Designing a minibinder against bacterial glutaredoxin 3

The target is bacterial glutaredoxin 3, a member of a family of small redox proteins.

Target sequence: MAGVVMYSSYLCVFCWIAKAMLKKKGVQYELKGVPMIMGWKPPVKNYKEMVERTGGQTTVPQIFVDGEYLGDEETMAALEKRGQLDAALKIASA

Its site combines helices and loops, and the binder is a 67-residue miniprotein that meets it with two helices.

Starting binder sequence: SLRRALRRIMIEAARIATRLYRLSKASRSPRERRFYRRAAKRLNADMPRFAVEVATGPLAEELEREQ

Structure prediction before any mutation:
């Protein structure tokens, strides 16, 4: 099974959409929280890591498969429409 | 306090983005669906960047002073 990592924030509806797609595919994933301004220590390191690893993307969600950048929830939706999401998530085909 | 006000604004923005997304799902017009979904996406797009800028920028010192 591929190692899937998602950068995600609280209260982000598009992160919910991405999680729903991964759940429908039966994919387990790790979450890396990206900060909200709430008066406690925000995880700035995760935000900076996300920006660096994506080459400049500042939005959530962002998804990686085995350390390789896949895209956001719109990337996954486009791949699913083309019948390519399973391959991108490295899900074994029948 | 300033910290509480900023946190409240961010929560309200997230709620508005969710409502705009729900409106897109309920809209019968393709143009309206695209508009509401894009509005929700735009509203959510800057939240992490803004949170980091507040936490690491000129305002961070003031926010710490108000604690």
């Amino acid at each position: 099974m591929a190692g899937v990592v998602m950068y995600s924030s609280y209260l982000c509806v598009f992160c919910w959409i991405a999680k729903a797609m991964l759940k429908k595919k039966g994919v387990q994933y790790e979450l890396k929280g990206v900060p909200m301004i709430m008066g406690w220590k925000p995880p700035v390191k995760n935000y900076k890591e996300m920006v660096e690893r994506t080459g400049g993307q500042t939005t959530v969600p962002q998804i990686f498969v085995d350390g390789e950048y896949l895209g956001d929830e719109e990337t996954m939706a486009a791949l699913e429409k083309r019948g390519q999401l399973d391959a991108a998530l490295k899900i074994a085909s029948a | 306090s300033l910290r509480r006000a900023l946190r409240r604004i961010m929560i309200e923005a997230a709620r508005i983005a969710t409502r705009l997304y729900r409106l897109s799902k309920a809209s019968r017009s393709p143009r309206e669906r695209r508009f509401y979904r894009r509005a929700a996406k735009r509203l959510n797009a800057d939240m992490p960047r803004f949170a980091v800028e507040v936490a690491t920028g000129p305002l961070a010192e003031e926010l710490e002073r108000e604690q």

The target offers one hydrophobic patch around L11, V13, F14 and I17, and another running from V34 to M38, with Y47 nearby. Polar partners include T58, T59 and the acidic run of D72, E73 and E74.

All structures and binding effects here are computed, not measured, and each verdict reflects how a structure predictor rates the interface. Each candidate is made from, and compared with, the best design so far, called the working design. Edits always refer to binder residues.

Q: What do R49T and V52I do in helix 2, where R49 grazes the target's Y47 and V52 rests on its P35 and Y47?

A: The candidate scores far below the working design and has no reliable docked position. The larger isoleucine may crowd a snug contact, but its effect cannot be separated from the loss of the arginine.

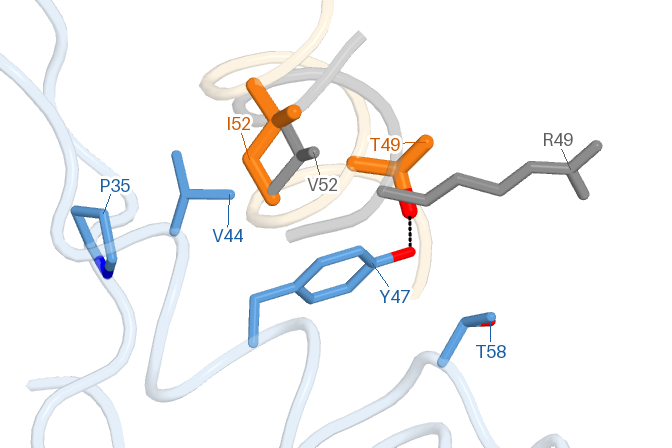
V52I and R49T near target P35, V44, Y47 and T58, with old side chains gray, new ones orange and target residues blue. The close-ups each come from a single predicted structure, whose polar contacts are dashed; the text goes by what most predictions agree on, which may be fewer bonds.

Q: In helix 1, R7 lies against the target's I37 and M38, while A45 in helix 2 brushes its T58 and T59. What follows from R7Y with A45V?

A: The modelled interaction gets much weaker, and the binder's placement becomes uncertain. A rigid ring may follow the target loop less readily than arginine's flexible stem, though valine could also interfere.

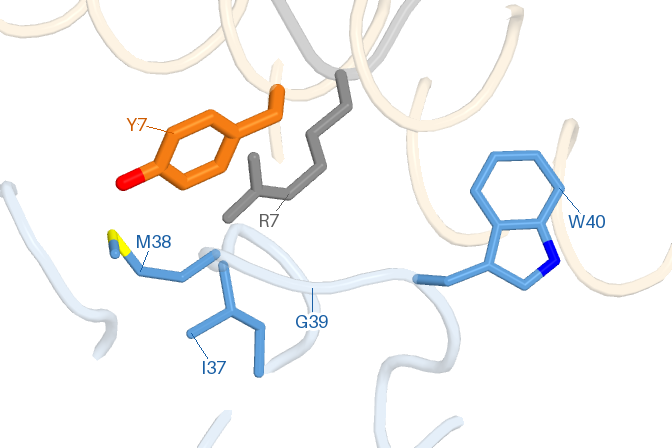
R7Y beside target I37, M38, G39 and W40.

Q: How about R3K with A51D? R3 in helix 1 just reaches the target's G39, and A51 in helix 2 sits against its P35 and M36.

A: The pair is predicted to be harmful, with no dependable pose. Pressing a charged aspartate against nonpolar side chains is a plausible cause, although that edit is not tested alone.

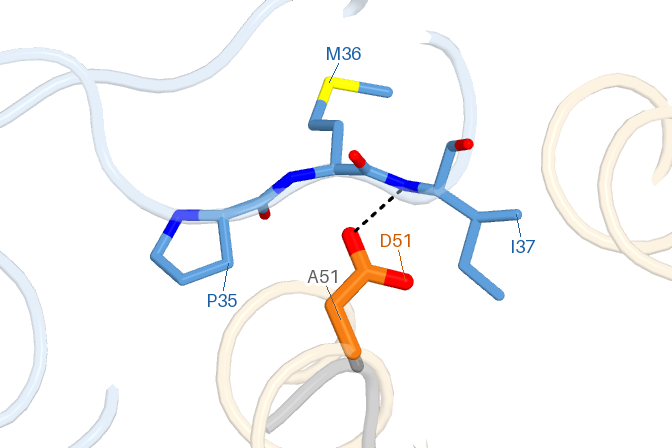
A51D beside target P35, M36 and I37.

Q: A40 in helix 2 rests on the target's F14. What does A40W do?

A: It is far inferior by the score, and no convincing complex emerges. The helix probably passes too close to F14 to accommodate tryptophan.

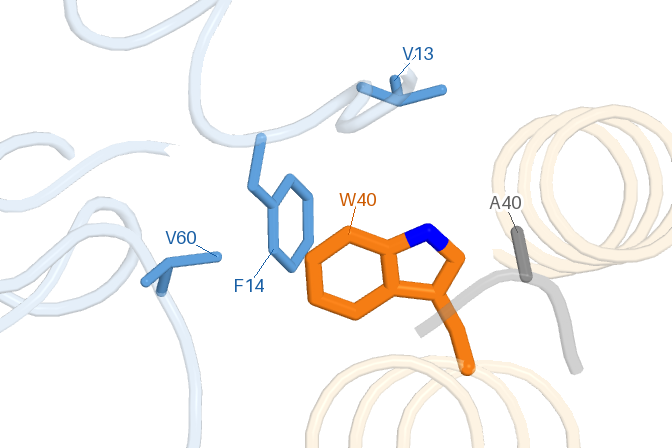
A40W near target V13, F14 and V60.

Q: Binder residues R7 and M10 both meet the target's I37, and R7 also its M38. How do R7L and M10V fare?

A: They score below the working design, leaving the docking unsettled. Both replacements are hydrophobic, but shorter, branched side chains may lack the reach this loop requires.

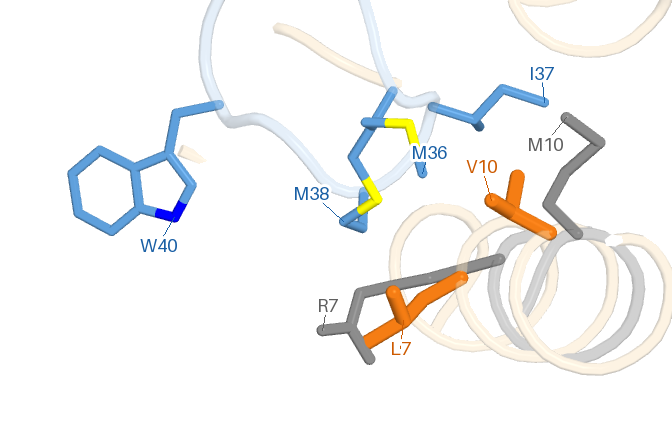
M10V and R7L near target M36, I37, M38 and W40.

Q: What if R7T and R49A replace the arginines that lie on the target's I37 and M38 and skim its Y47?

A: The modelled interaction gets weaker, with no trustworthy pose to inspect. Lost packing or reduced positive charge could each contribute.

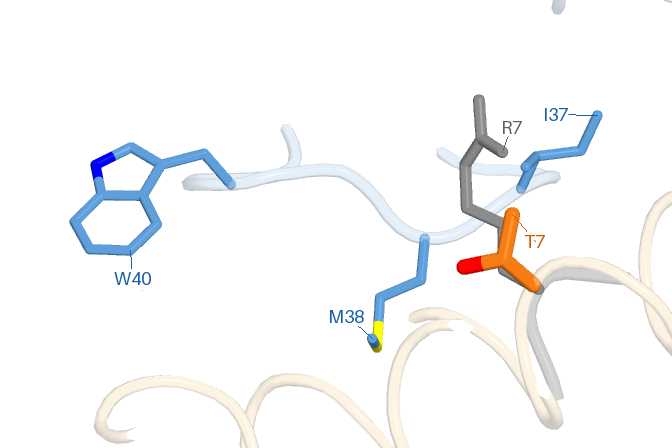
R7T beside target I37, M38 and W40.

Q: K41 in helix 2 touches the target's F14 and forms salt bridges with its D72 and E73. What happens with K41Y plus R7V, at the contact with target I37 and M38?

A: This candidate is inferior by the score and cannot be placed with confidence. Tyrosine cannot make those salt bridges, which may matter, but shortening R7 could share the blame.

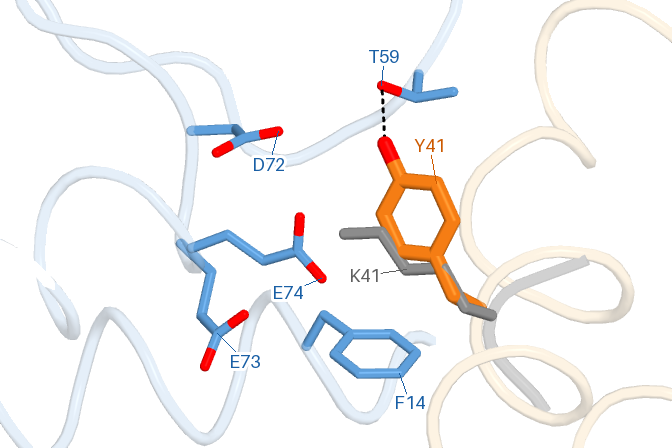
K41Y near target F14, T59, D72, E73 and E74.

Q: R37 in helix 2 makes only glancing contact with the target's F14, I17 and E73. What does R37Y change?

A: The modelled interaction gets much stronger, and this becomes the working design. Y37 lies against target F14 and E74 and hydrogen-bonds to E74, while binder K41 trades its salt bridge to D72 for one to E74. Tyrosine likely suits this border, offering a ring to the hydrophobic patch and a hydroxyl to the acids.

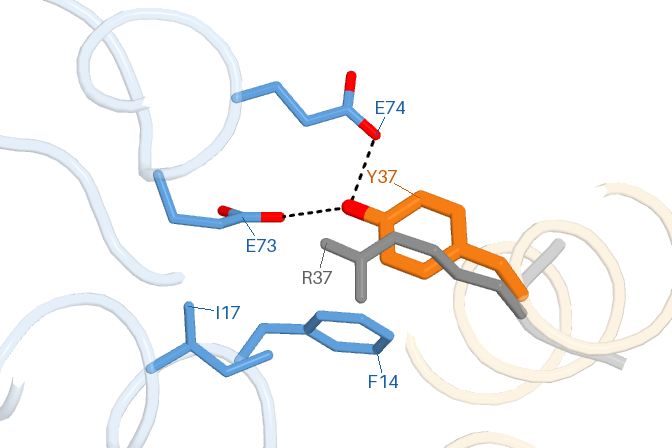
R37Y among target F14, I17, E73 and E74.

Q: M10 now contacts the target's I37 and M38. How does M10E fare?

A: It scores below the working design. E10 touches target M36 and I37 and hydrogen-bonds to the backbone of I37 and M38, but binder I11 loses target L11. The new bonds may not repay that lost packing and the cost of partly burying a charge.

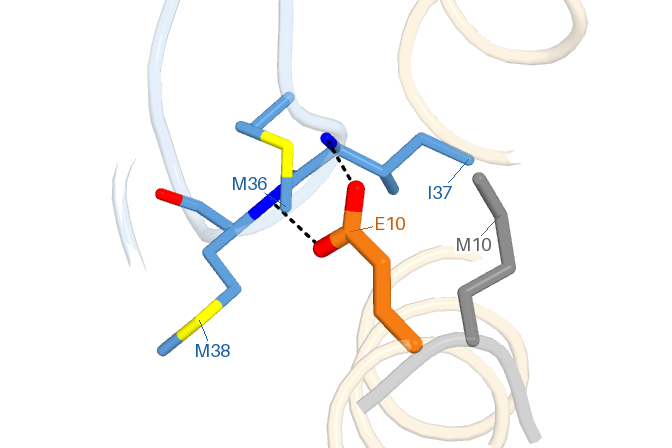
M10E beside target M36, I37 and M38.

Q: In helix 2, K41 and N44 both touch the target's F14, and K41 pairs with its E73 and E74. What comes of K41E with N44E?

A: Together they are predicted to be very harmful, and no credible pose remains. Repulsion between the added glutamates and the target's acidic run is the likely reason.

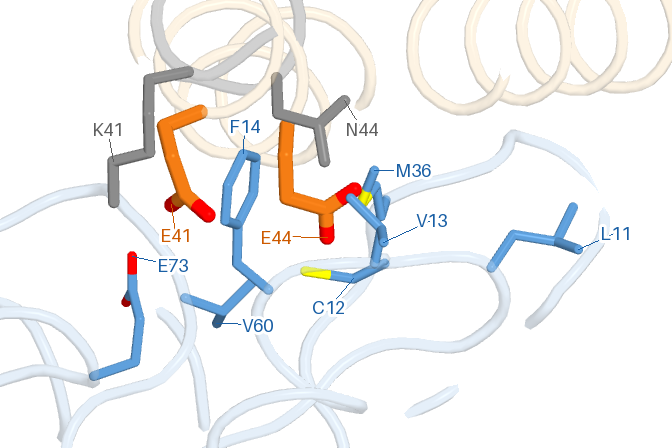
N44E and K41E, overlaid on the earlier pose, near target F14, M36, V60 and E73.

Q: What does A51W do where alanine nestles against the target's P35 and M36?

A: The modelled interaction gets weaker. W51 meets target P42 instead of its old partners, and binder I11 loses target L11. The ring seems too large for alanine's niche and may shift the binder.

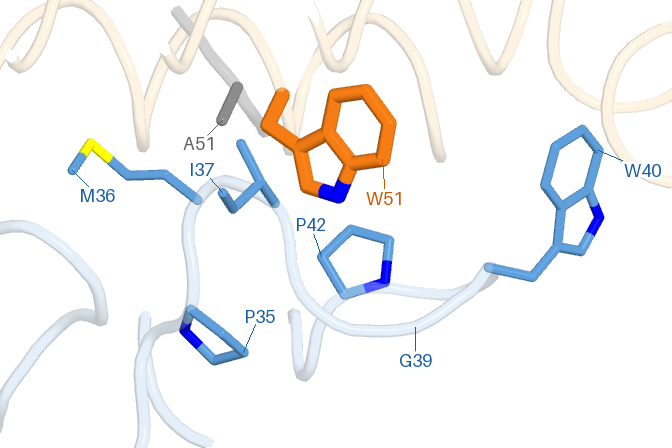
A51W near target P35, M36, W40 and P42.

Q: In helix 1, A14 lightly touches the target's L11, M36 and I37, and R22 its W16. What about A14P with R22P?

A: The candidate scores far below the working design. P14 meets target L11, P22 has no steady partner, and binder I11 loses target L11 and I37. Proline lacks the backbone hydrogen that helices rely on, so helix 1 probably distorts.

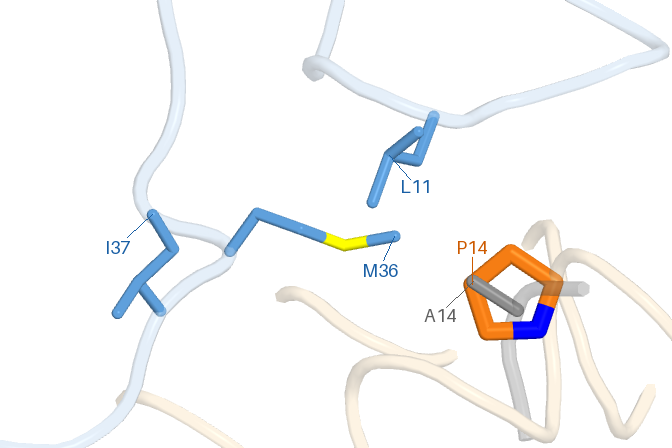
A14P near target L11, M36 and I37.

Q: In helix 2, A40 leans on the target's F14 and P48 on its Y47. How do A40G and P48I turn out?

A: They are predicted to be helpful, and both enter the working design. I48 reaches target V34, M36, Y47 and V60, G40 hardly meets F14, and binder K41 regains its salt bridge to D72. Filling a hydrophobic hollow while removing a helical proline could explain the gain, though neither edit is isolated.

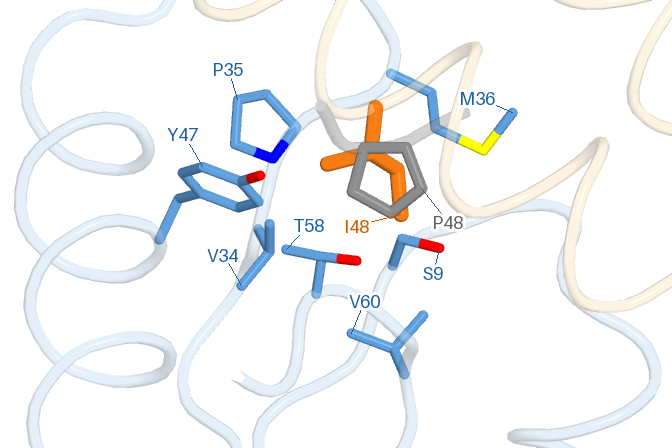
P48I among target V34, M36, Y47 and V60.

Q: R3 skims the target's M38 and G39, and M10 now rests on its M36 and M38. What do R3W and M10F bring?

A: They score about level with the working design and are not kept. W3 lies on target G39, and F10 on M36 and I37. This loop apparently tolerates these rings without rewarding them.

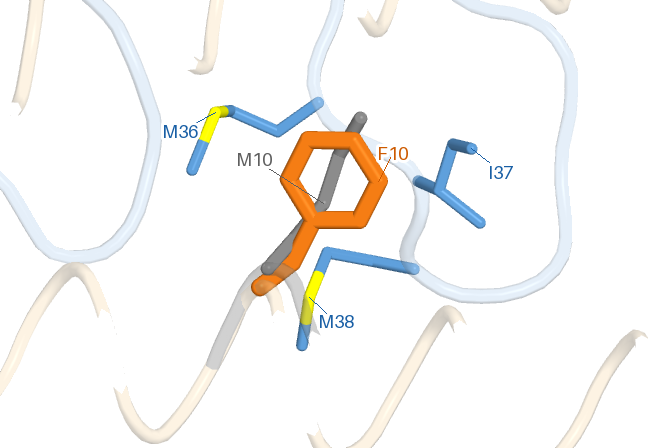
M10F beside target M36, I37 and M38.

Q: How does M10E fare on this working design, where M10 contacts the target's M36 and M38?

A: It is predicted to be harmless but brings no gain, so methionine stays. E10 again hydrogen-bonds to the backbone of target I37 and M38, and binder R7 and I11 pick up M38. This time no contact with target L11 is lost, which may explain the milder result.

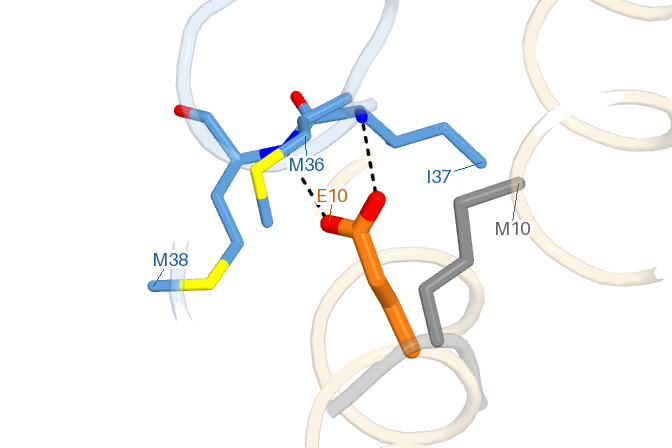
M10E with target M36, I37 and M38.

Q: R3 only brushes the target's M38 and G39, while A45 sits on its T59. What results from R3M with A45E?

A: The candidate is superior by the score, and both edits are carried forward. M3 settles on target M38, and E45 lies along T58 and T59, hydrogen-bonding to T58. Each seems matched to its surroundings, one nonpolar and one polar, but their separate contributions are unknown.

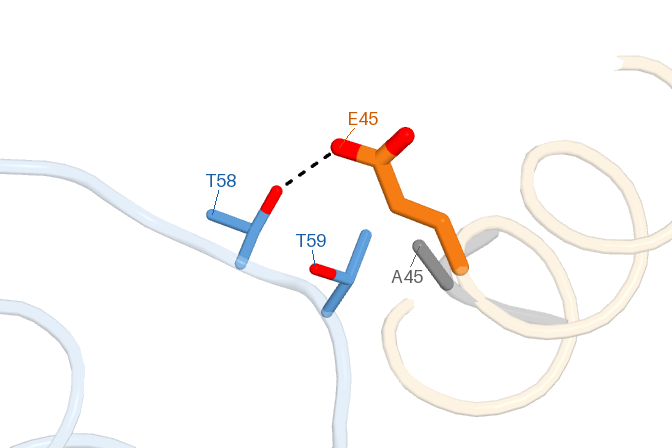
A45E beside target T58 and T59.

Q: K41 touches the target's F14 and bridges to its D72 and E73, while E45 bonds to its T58. What do K41S and E45P do?

A: The modelled interaction gets far weaker, and the docking becomes unreliable. Serine cannot keep the salt bridges, and proline would forfeit the hydrogen bond and may bend helix 2.

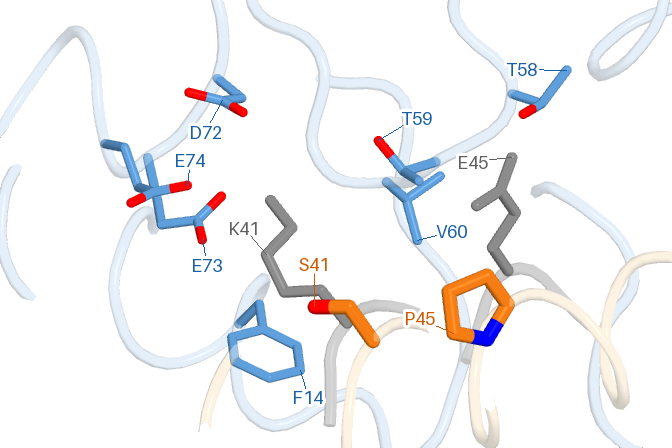
K41S and E45P, overlaid on the earlier pose, near target F14, T58, T59, D72 and E73.

Q: What if K41S, at those same salt bridges, comes with N44Q, where N44 meets the target's F14 and M36?

A: This pair scores far below the working design, with no settled pose. Losing lysine's charge is a likely cause, though the longer glutamine may also fit poorly.

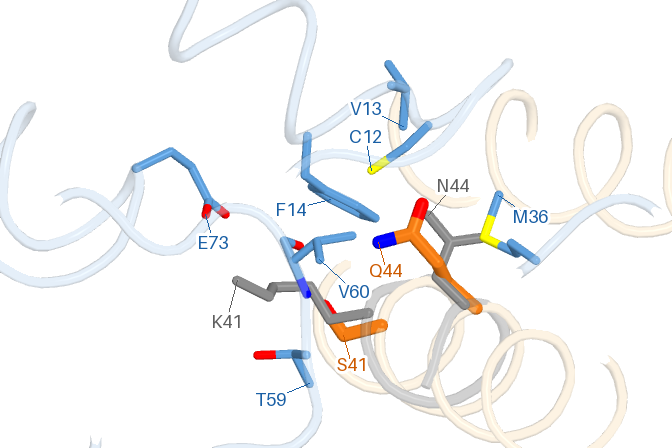
N44Q and K41S, overlaid on the earlier pose, near target F14, M36, T59 and E73.

Q: A17 in helix 1 scarcely reaches the target's V13. What is the effect of A17E?

A: It is predicted to be harmful. E17 presses on target F14, while binder I11 and T18 lose target L11 and V13, respectively. A charge probably sits poorly on this hydrophobic patch.

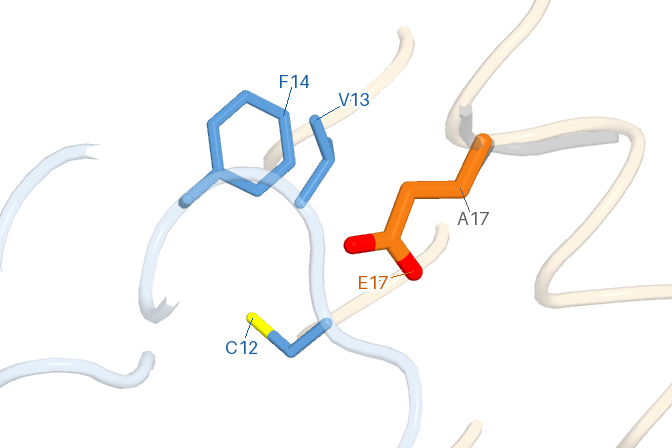
A17E beside target C12, V13 and F14.

The best design overall carries R3M, R37Y, A40G, A45E and P48I. It scores far above the start, and its interface is confidently predicted.

Final binder sequence: SLMRALRRIMIEAARIATRLYRLSKASRSPRERRFYYRAGKRLNEDMIRFAVEVATGPLAEELEREQ

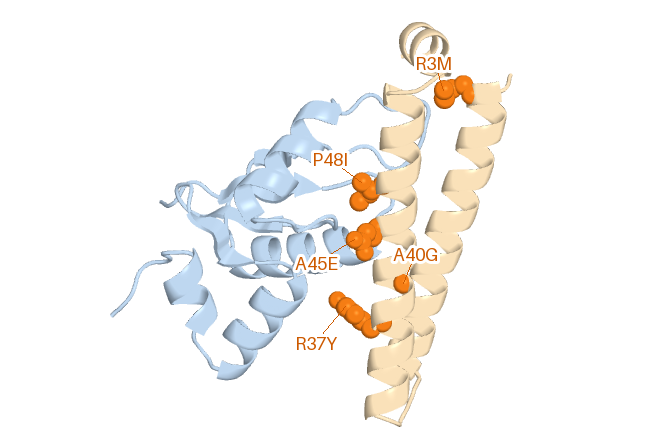
The final complex, with the target pale blue, the binder pale orange and side chains that differ from the start as orange spheres.

The predictions favor a binder whose helix 2 combines hydrophobic packing with well-placed polar groups. Tyrosine at 37, the only gain traced to a single edit, spans the target's F14 and acidic run. Lysine at 41 pairs with those acids, and N44 lies against target F14 and M36. Isoleucine at 48 fills the hollow by target V34, M36, Y47 and V60, and glutamate at 45 bonds to T58, though each arrives with a partner edit. In helix 1, M3, R7, M10 and I11 lay long or nonpolar side chains over target L11, I37 and M38, while Y21 covers V13, F14 and I17.

The predictions also favor small residues at binder positions 40 and 51. They argue against an acid at 17 and, on the evidence of paired edits, against replacing R7 or K41 or adding prolines to either helix.